Researcher: The target is a DUF465 domain-containing protein from Sphingopyxis.

Target sequence: MIFHPSFYRLTQLHRQLDDAERREARRRSVDPFRLLRLKTLKLVVKERLVALTLRSPALRPALAR

Starting nanobody sequence: AVQLQASGGGFVQPGGSLRLSCAASGFISSIATFGWFRQAPGKEREFVSAIDWSIGTEYYADSVKGRFTISRDNSKNTVYLQMNSLRAEDTATYYCARRDPSSLFDDSRYGGIVVWGQGTQVTVSS

A model of the two together, with the target as the first chain:
């Protein structure tokens, strides 16, 4: 078992951003600037998670694309 | 003062193409987002497309996806909207806007400053 604190924190952040993105997208009056900002931050966090997986192959199954 | 200069509007037949430009003066934050909006007479202003200035993440309204392409040229401080397969329903005044979030994780719905450019008219008619 491999525990990676940075991977865990980034995974939590990605979930928080995904939840926020979905809440914004369901609003009657969507703020497209906020929505794009959330999509951009999710991408940044995902790219960091992928980089960690490439250095620690045991983390690969934990990534959901 | 930060200024946005929108241009490239005109008259075009259905199925035609136009490219809009939005030139920004001054410094552009790495967390800035640019967007295109449009407003037809008697209708509410509606979102068309947006792009992240630094990373280039793109987002499109469903009504234009596959027909319009947003892009940016960081060296010219310019955002573009390539409009293909134009329809009568695309007739509107098009506005460029820029949002600078107040912080990296500003998720407030009205956070930051939004600057609007002058509109450019797009008319699609036979």
């Amino acid at each position: 078992m491999i525990f990676h604190p940075s991977f865990y924190r980034l995974t939590q952040l990605h979930r928080q951003l995904d939840d926020a993105e979905r809440r914004e997208a369901r609003r009657r009056s969507v703020d497209p600037f906020r929505l794009l900002r959330l999509k951009t931050l999710k991408l940044v966090v995902k790219e960091r998670l992928v980089a960690l997986t490439l250095r620690s192959p045991a983390l690969r199954p934990a990534l959901a694309r | 003062a930060v200024q946005l200069q929108a241009s490239g509007g005109g008259f075009v037949q259905p199925g035609g193409s136009l490219r809009l430009s939005c030139a920004a003066s001054g410094f552009i934050s790495s967390i800035a987002t640019f967007g295109w909006f449009r407003q037809a007479p008697g209708k509410e202003r509606e979102f068309v497309s947006a792009i992240d200035w630094s990373i280039g993440t793109e987002y499109y309204a469903d009504s234009v996806k596959g027909r319009f392409t947003i892009s940016r040229d960081n060296s010219k401080n310019t955002v573009y909207l390539q409009m293909n397969s134009l329809r009568a329903e695309d007739t509107a005044t098009y506005y460029c806007a820029r949002r600078d979030p107040s912080s990296l994780f500003d998720d407030s719905r009205y956070g930051g400053i939004v600057v609007w450019g002058q509109g450019t008219q797009v008319t699609v008619s036979s």

Modeller: All structures and outcomes here are computed predictions, and none is measured.

Researcher: Numbering sequentially along each chain, what comes of giving the binder tyrosine in place of Leu104 and valine in place of Asp107?

Modeller: The pair is predicted to be strongly advantageous, and this mutant becomes the parent for further changes. Both CDR3 positions keep their backbone hydrogen bonds, 104 to target Arg37 and 107 to target Arg34. The tyrosine now also rests against target Leu41, and the valine against Leu38. Covering these helical leucines probably helps, though neither change can be credited alone.

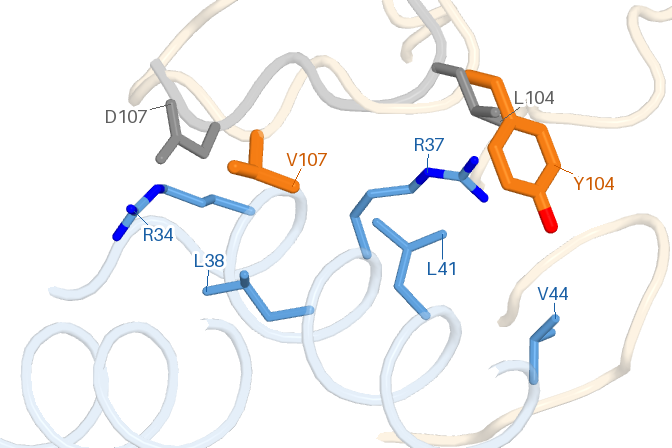
Tyrosine in place of Leu104 and valine in place of Asp107 near target Arg34, Arg37, Leu38 and Leu41, with old side chains gray, new ones orange and target residues blue. Only one of the repeated predictions is pictured each time, with dashes for its possible hydrogen bonds; the discussion ignores those that don't recur across predictions.

Researcher: What about valine in place of Glu58, in CDR2?

Modeller: That is predicted to be tolerated, with no real difference, so the parent stays. Either residue only grazes target Leu36, suggesting that this side chain contributes little to the interface.

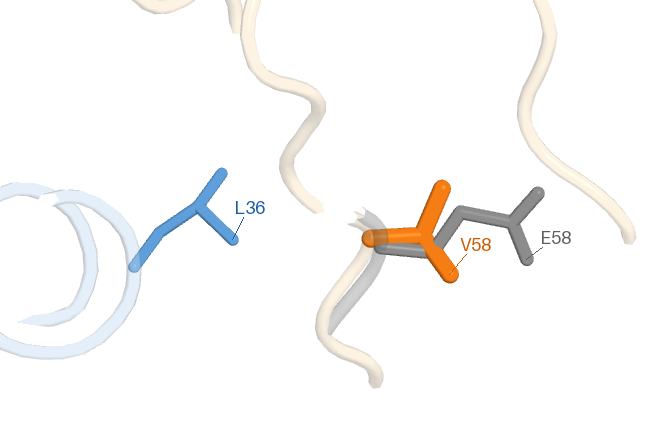
Valine in place of Glu58, beside target Leu36.

Researcher: And aspartate in place of Thr33, with tyrosine in place of Phe105?

Modeller: Together they are predicted to be damaging. In CDR1, Asp33 still meets target Phe33 and Leu36 and adds a salt bridge to Arg37, while CDR3 position 105 stays against target Leu41. However, binder Ile31 and Tyr104 lose their contacts with target Arg37, and binder Ile55 leaves target Val44. Those losses may outweigh the bridge.

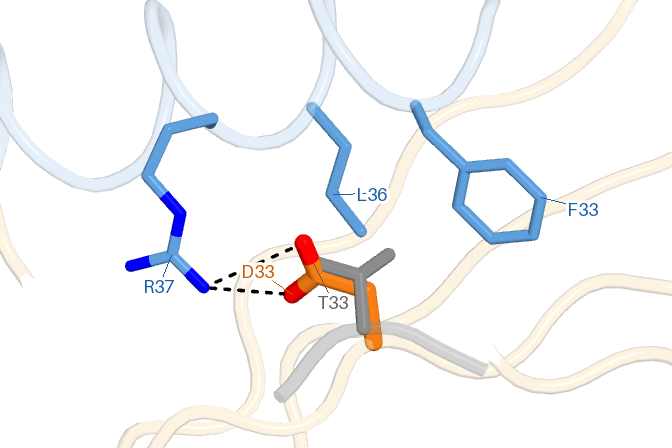
Aspartate in place of Thr33, with target Phe33, Leu36 and Arg37.

Researcher: How does glycine in place of Arg109 fare?

Modeller: It is predicted to be damaging. This CDR3 arginine forms a salt bridge with target Glu24, lies against Arg27 and Arg34, and hydrogen-bonds to the Ser29 backbone. Glycine has no side chain to do that, and neighbouring binder Tyr110 also loses hold of target Asp31. The arginine seems worth keeping despite the like charge of target Arg27.

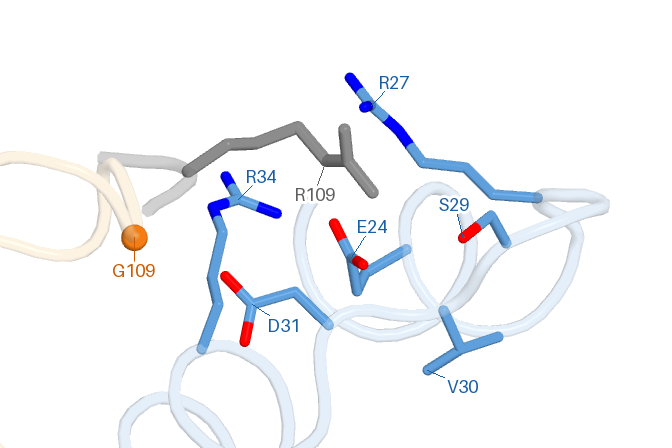
Glycine in place of Arg109, with target Glu24, Arg27, Ser29 and Arg34.

Researcher: What of glutamate in place of Pro101 and glutamine in place of Arg109?

Modeller: This CDR3 pair is predicted to be severely damaging, leaving no reliable placement on the target. Pro101 only brushes target Arg37 in the parent. Glutamine cannot replace the arginine's salt bridge to target Glu24, and removing proline may also loosen the loop.

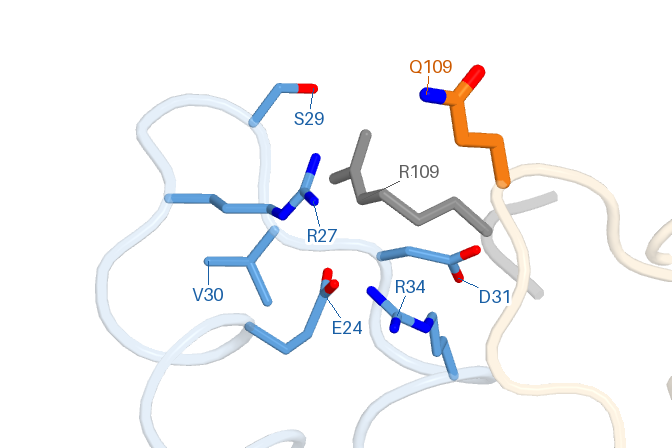
Glutamine in place of Arg109, with target Glu24, Arg27, Ser29 and Arg34.

Researcher: Suppose the binder has tyrosine in place of Ile55 and aspartate in place of Ala97.

Modeller: That mutant is predicted to be very damaging. CDR2's Tyr55 keeps the isoleucine's contacts with target Thr40 and Val44, and Asp97, like alanine, scarcely reaches target Phe33. Elsewhere, binder Ile31, Thr33 and Phe37 lose packing against target Arg37, Leu36 and Pro32, respectively. A charge at the base of CDR3 may be disruptive, but the bulkier tyrosine could contribute.

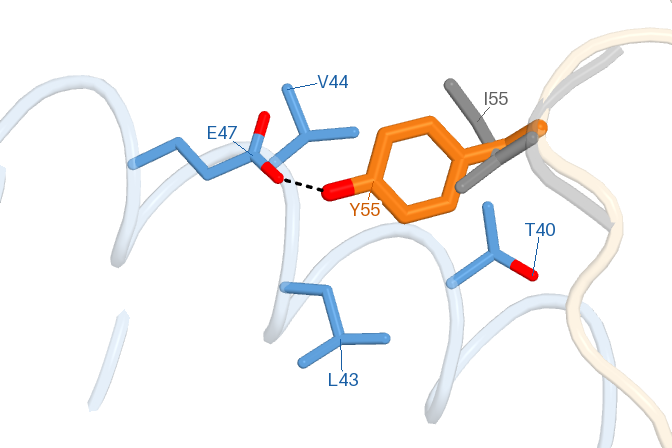
Tyrosine in place of Ile55, with target Thr40, Leu43 and Val44.

Researcher: And methionine in place of Arg99, with asparagine in place of Tyr110?

Modeller: The combination is predicted to be severely damaging, and no dependable complex emerges. In the parent, both CDR3 residues hold target Asp31, Arg99 by a salt bridge and Tyr110 by packing and a backbone hydrogen bond. Arg99 also lies on target Phe33. Losing the charge and the ring together plausibly releases the target's loop.

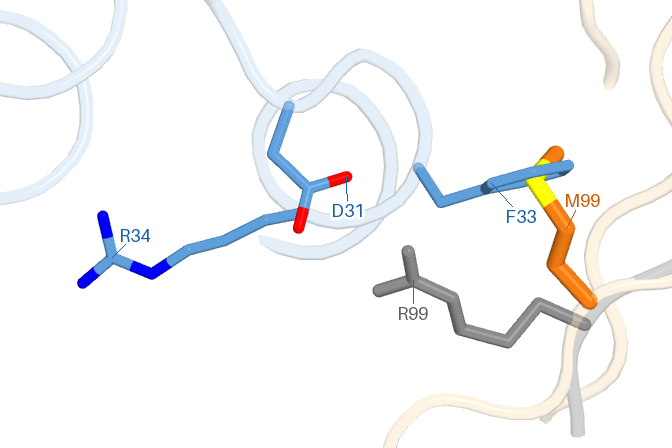
Methionine in place of Arg99, overlaid on the parent's pose, with target Asp31, Phe33 and Arg34.

Researcher: What happens with tyrosine in place of Ile31 and proline in place of Ile51?

Modeller: They are predicted to be highly damaging, with the binder's position left uncertain. CDR1's Ile31 rests against target Arg37 in the parent, whereas CDR2's Ile51 hardly meets target Leu36. Tyrosine might crowd the arginine, or proline might distort the strand supporting CDR2.

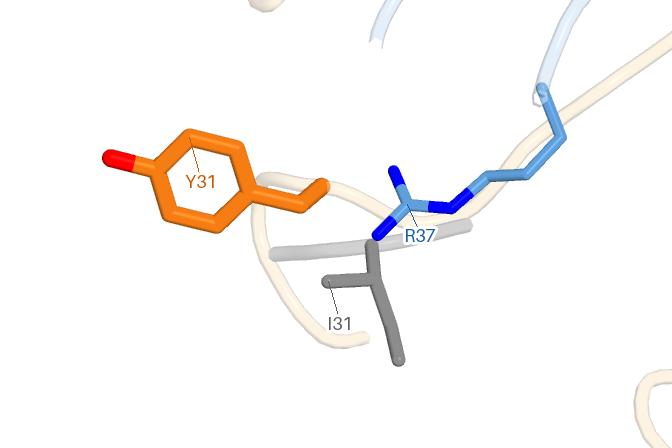
Tyrosine in place of Ile31, overlaid on the parent's pose, beside target Arg37.

Researcher: How about phenylalanine in place of Ile51, alone?

Modeller: This change is predicted to be damaging. Position 51 still only skims target Leu36. Binder Ala50 gains contact with that leucine, but binder Ile55 loses target Val44, so the larger ring may act indirectly by shifting CDR2.

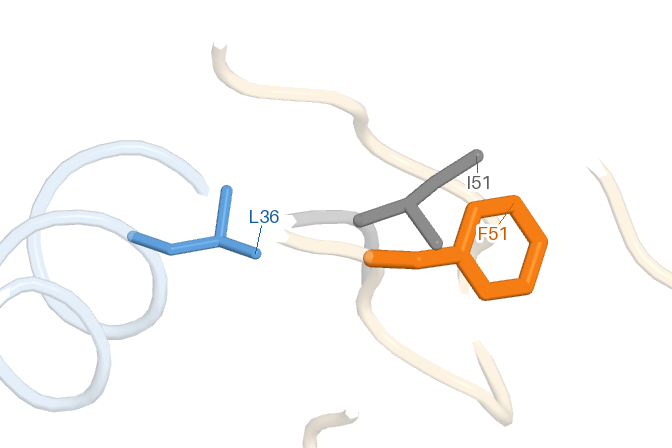
Phenylalanine in place of Ile51, beside target Leu36.

Researcher: And aspartate in place of Pro101?

Modeller: It is predicted to be damaging. Where proline barely reaches target Arg37, aspartate makes a salt bridge, and binder Ile31 and Thr33 gain hydrogen bonds to the same arginine. Yet Ile31 stops packing against it, and binder Asp52 comes off target Thr40. The added polar contacts apparently do not repay the lost packing or the proline's rigidity.

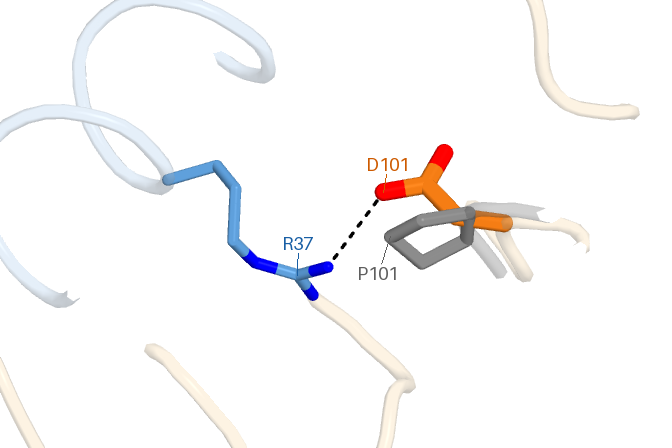
Aspartate in place of Pro101, beside target Arg37.

Researcher: What follows from isoleucine in place of Phe34 and serine in place of Arg109?

Modeller: The mutant is predicted to be severely damaging, with no trustworthy bound arrangement. Serine lacks the reach and charge that pair binder Arg109 with target Glu24. CDR1's Phe34 only grazes target Phe33 in the parent, so any cost of that change may lie within the nanobody's fold.

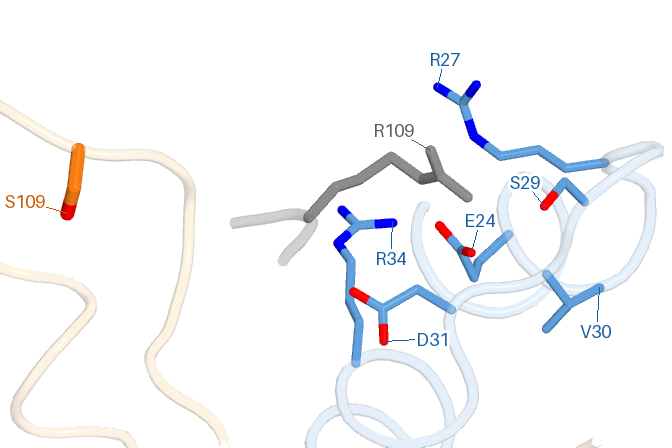
Serine in place of Arg109, overlaid on the parent's pose, with target Glu24, Arg27 and Ser29.

Researcher: Consider tryptophan in place of Tyr59 and isoleucine in place of Tyr104.

Modeller: These are predicted to be damaging. In CDR2, tryptophan covers target Pro32, Leu35 and Lys39 as tyrosine does. Ile104 keeps the backbone hydrogen bond to target Arg37 but loses Leu41, and binder Ile55 slips from target Val44. Poorer coverage of the helix is a likely cause, though the changes are not separated.

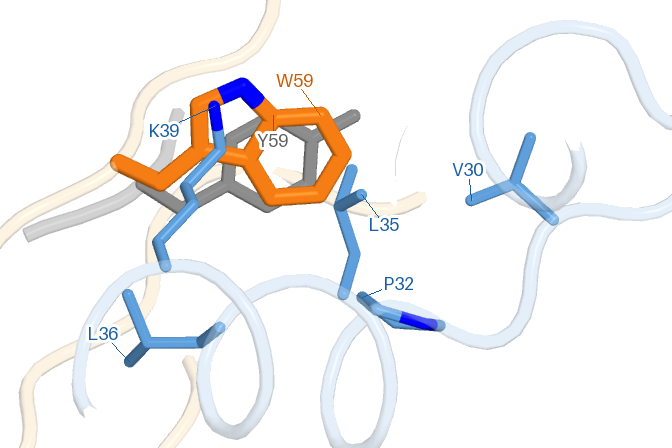
Tryptophan in place of Tyr59, with target Pro32, Leu35 and Lys39.

Researcher: What does alanine in place of Ile55 do?

Modeller: On its own, it is predicted to be severely damaging, and the binder cannot be placed with confidence. The isoleucine spans target Thr40 and Val44. Alanine's methyl group is probably too short to cover that patch, which suggests an important hydrophobic anchor.

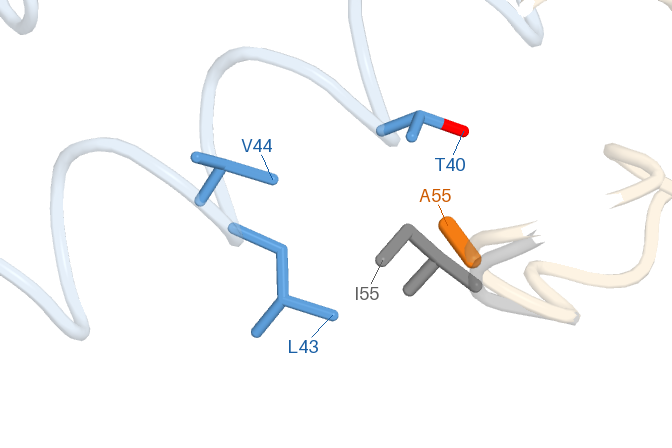
Alanine in place of Ile55, overlaid on the parent's pose, with target Thr40, Leu43 and Val44.

Researcher: And leucine in place of Tyr59, with isoleucine in place of Val107?

Modeller: This pair is predicted to be advantageous, and both changes pass into the new parent. Leu59 retains target Pro32, Leu35 and Lys39 and adds Leu36. Ile107 keeps valine's backbone hydrogen bond to target Arg34 and its packing against Leu38. These aliphatic side chains may fit the leucine-rich helix more snugly, but their separate shares are unknown.

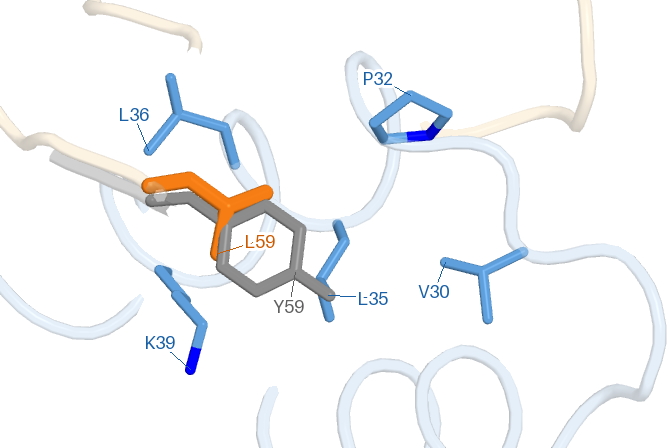
Leucine in place of Tyr59, with target Pro32, Leu35, Leu36 and Lys39.

Researcher: What about arginine in place of Thr57 and phenylalanine in place of Tyr110?

Modeller: They are predicted to be damaging. In CDR2, arginine gives up threonine's packing and hydrogen bond with target Thr40 and brings a positive charge close to target Lys39. Phe110 loses the tyrosine's hold on target Asp31, and binder Ile55 loses target Val44. Both repulsion and missing hydrogen bonds could matter.

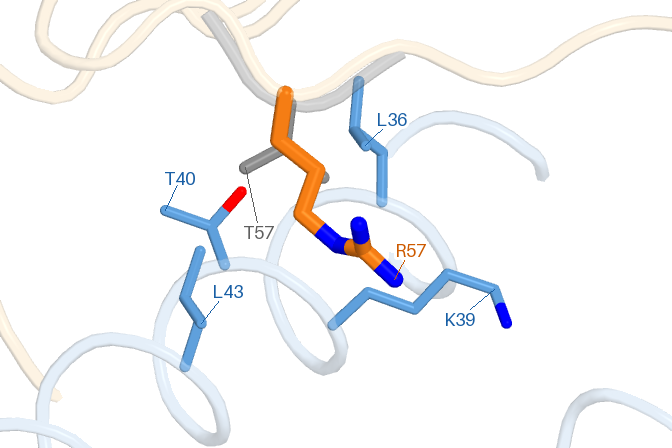
Arginine in place of Thr57, with target Leu36, Lys39 and Thr40.

Researcher: How do isoleucine in place of Ala97 and glycine in place of Ser108 fare?

Modeller: This CDR3 mutant is predicted to be damaging. Ile97 reaches target Phe33 more fully than alanine, and position 108 remains marginal to target Arg34. However, binder Tyr110 loses its contacts with target Asp31, perhaps because glycine loosens the loop or isoleucine displaces it.

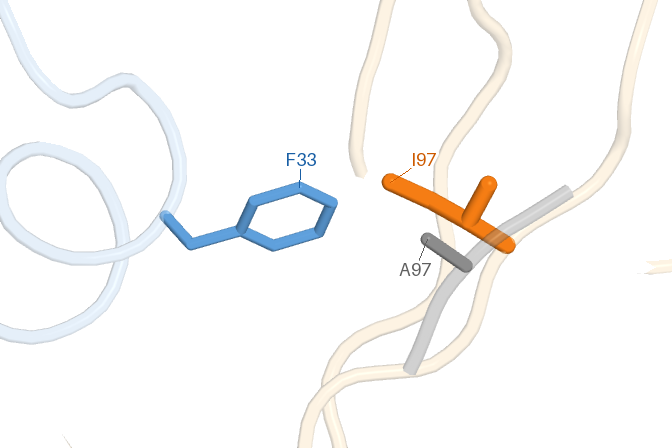
Isoleucine in place of Ala97, beside target Phe33.

Researcher: And leucine in place of Asp52, in CDR2?

Modeller: That is predicted to be highly damaging. Leucine still touches target Thr40 but cannot form the salt bridge that aspartate makes with target Arg37 in this parent. Binder Ile55 also loses target Val44. The negative charge appears important here.

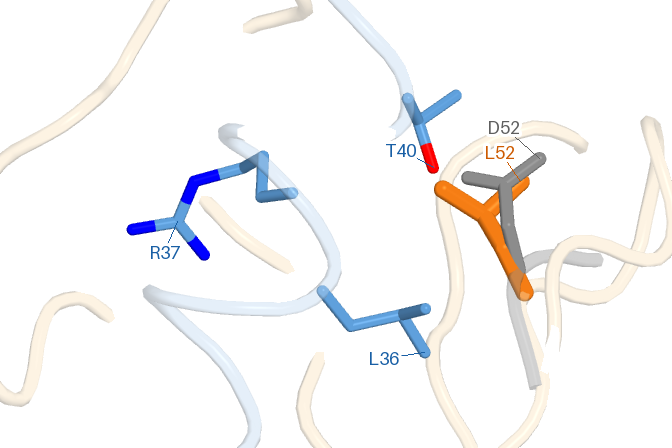
Leucine in place of Asp52, with target Leu36, Arg37 and Thr40.

Researcher: What of methionine in place of Thr33?

Modeller: It is predicted to be advantageous and is carried into the parent. Methionine keeps threonine's contacts with target Phe33 and Leu36 and extends to Arg37. A long, flexible, nonpolar side chain probably suits those hydrophobic residues and the arginine's hydrocarbon stem.

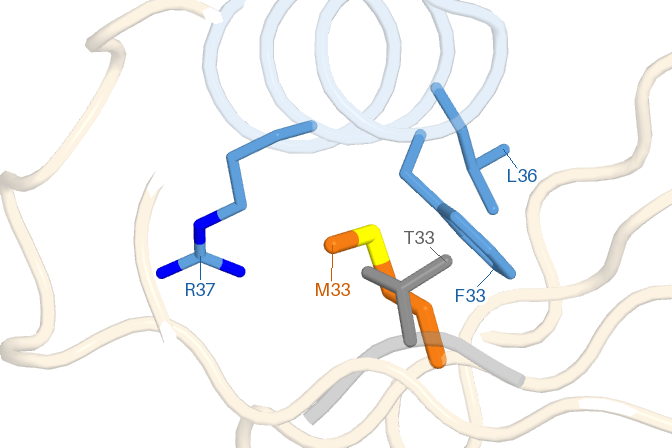
Methionine in place of Thr33, with target Phe33, Leu36 and Arg37.

Researcher: And tyrosine in place of Phe34, with phenylalanine in place of Ile107?

Modeller: The two are predicted to be damaging. Phe107 keeps the contacts with target Arg34 and Leu38 and adds Leu17 and Leu41, while binder position 34 still hardly meets target Phe33. Binder Ile31 trades packing against target Arg37 for a backbone hydrogen bond. These contacts do not readily explain the outcome.

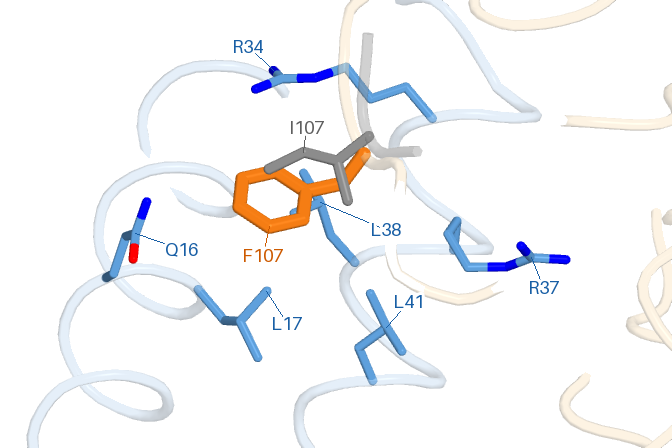
Phenylalanine in place of Ile107, with target Leu17, Arg34, Leu38 and Leu41.

Researcher: Which design comes out best overall?

Modeller: The one carrying Met33, Leu59, Tyr104 and Ile107. Together, these changes are predicted to be strongly advantageous over the start, and the interface is modelled with confidence.

Final sequence: AVQLQASGGGFVQPGGSLRLSCAASGFISSIAMFGWFRQAPGKEREFVSAIDWSIGTELYADSVKGRFTISRDNSKNTVYLQMNSLRAEDTATYYCARRDPSSYFDISRYGGIVVWGQGTQVTVSS

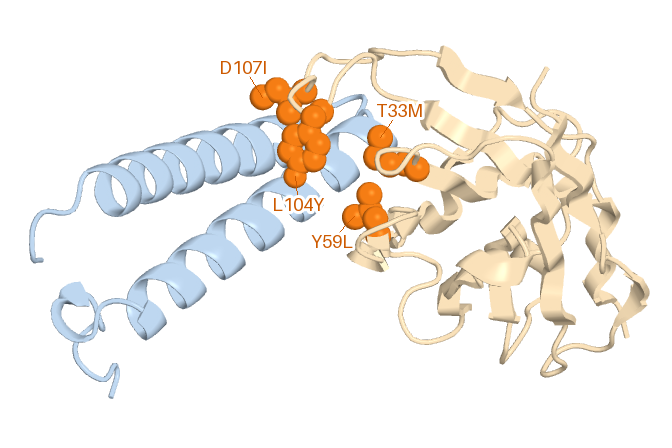
The whole final complex, with the target pale blue, the binder pale orange and side chains that differ from the start as orange spheres.

Researcher: What does this target want from a binder?

Modeller: The predictions favor nonpolar coverage of its helix. That means binder Met33 against target Phe33, Leu36 and Arg37, binder Ile55 over target Thr40 and Val44, and binder Leu59 on target Pro32, Leu35 and Leu36. In CDR3, Tyr104 covers target Leu41 and Ile107 covers target Leu38, while framework Phe37 and Phe47 meet target Pro32.

They also favor keeping the surrounding polar contacts: an acid at binder 52 for target Arg37, arginines at binder 99 and 109 for target Asp31 and Glu24, and binder Thr57 and Tyr110 for hydrogen bonds to target Thr40 and Asp31.

They disfavor trimming binder Ile55 or Arg109, making Asp52 hydrophobic, or putting a ring or proline at Ile51. Extra contacts are not enough in themselves, since the mutants that add a salt bridge to target Arg37 also lose existing packing and are predicted to be damaging.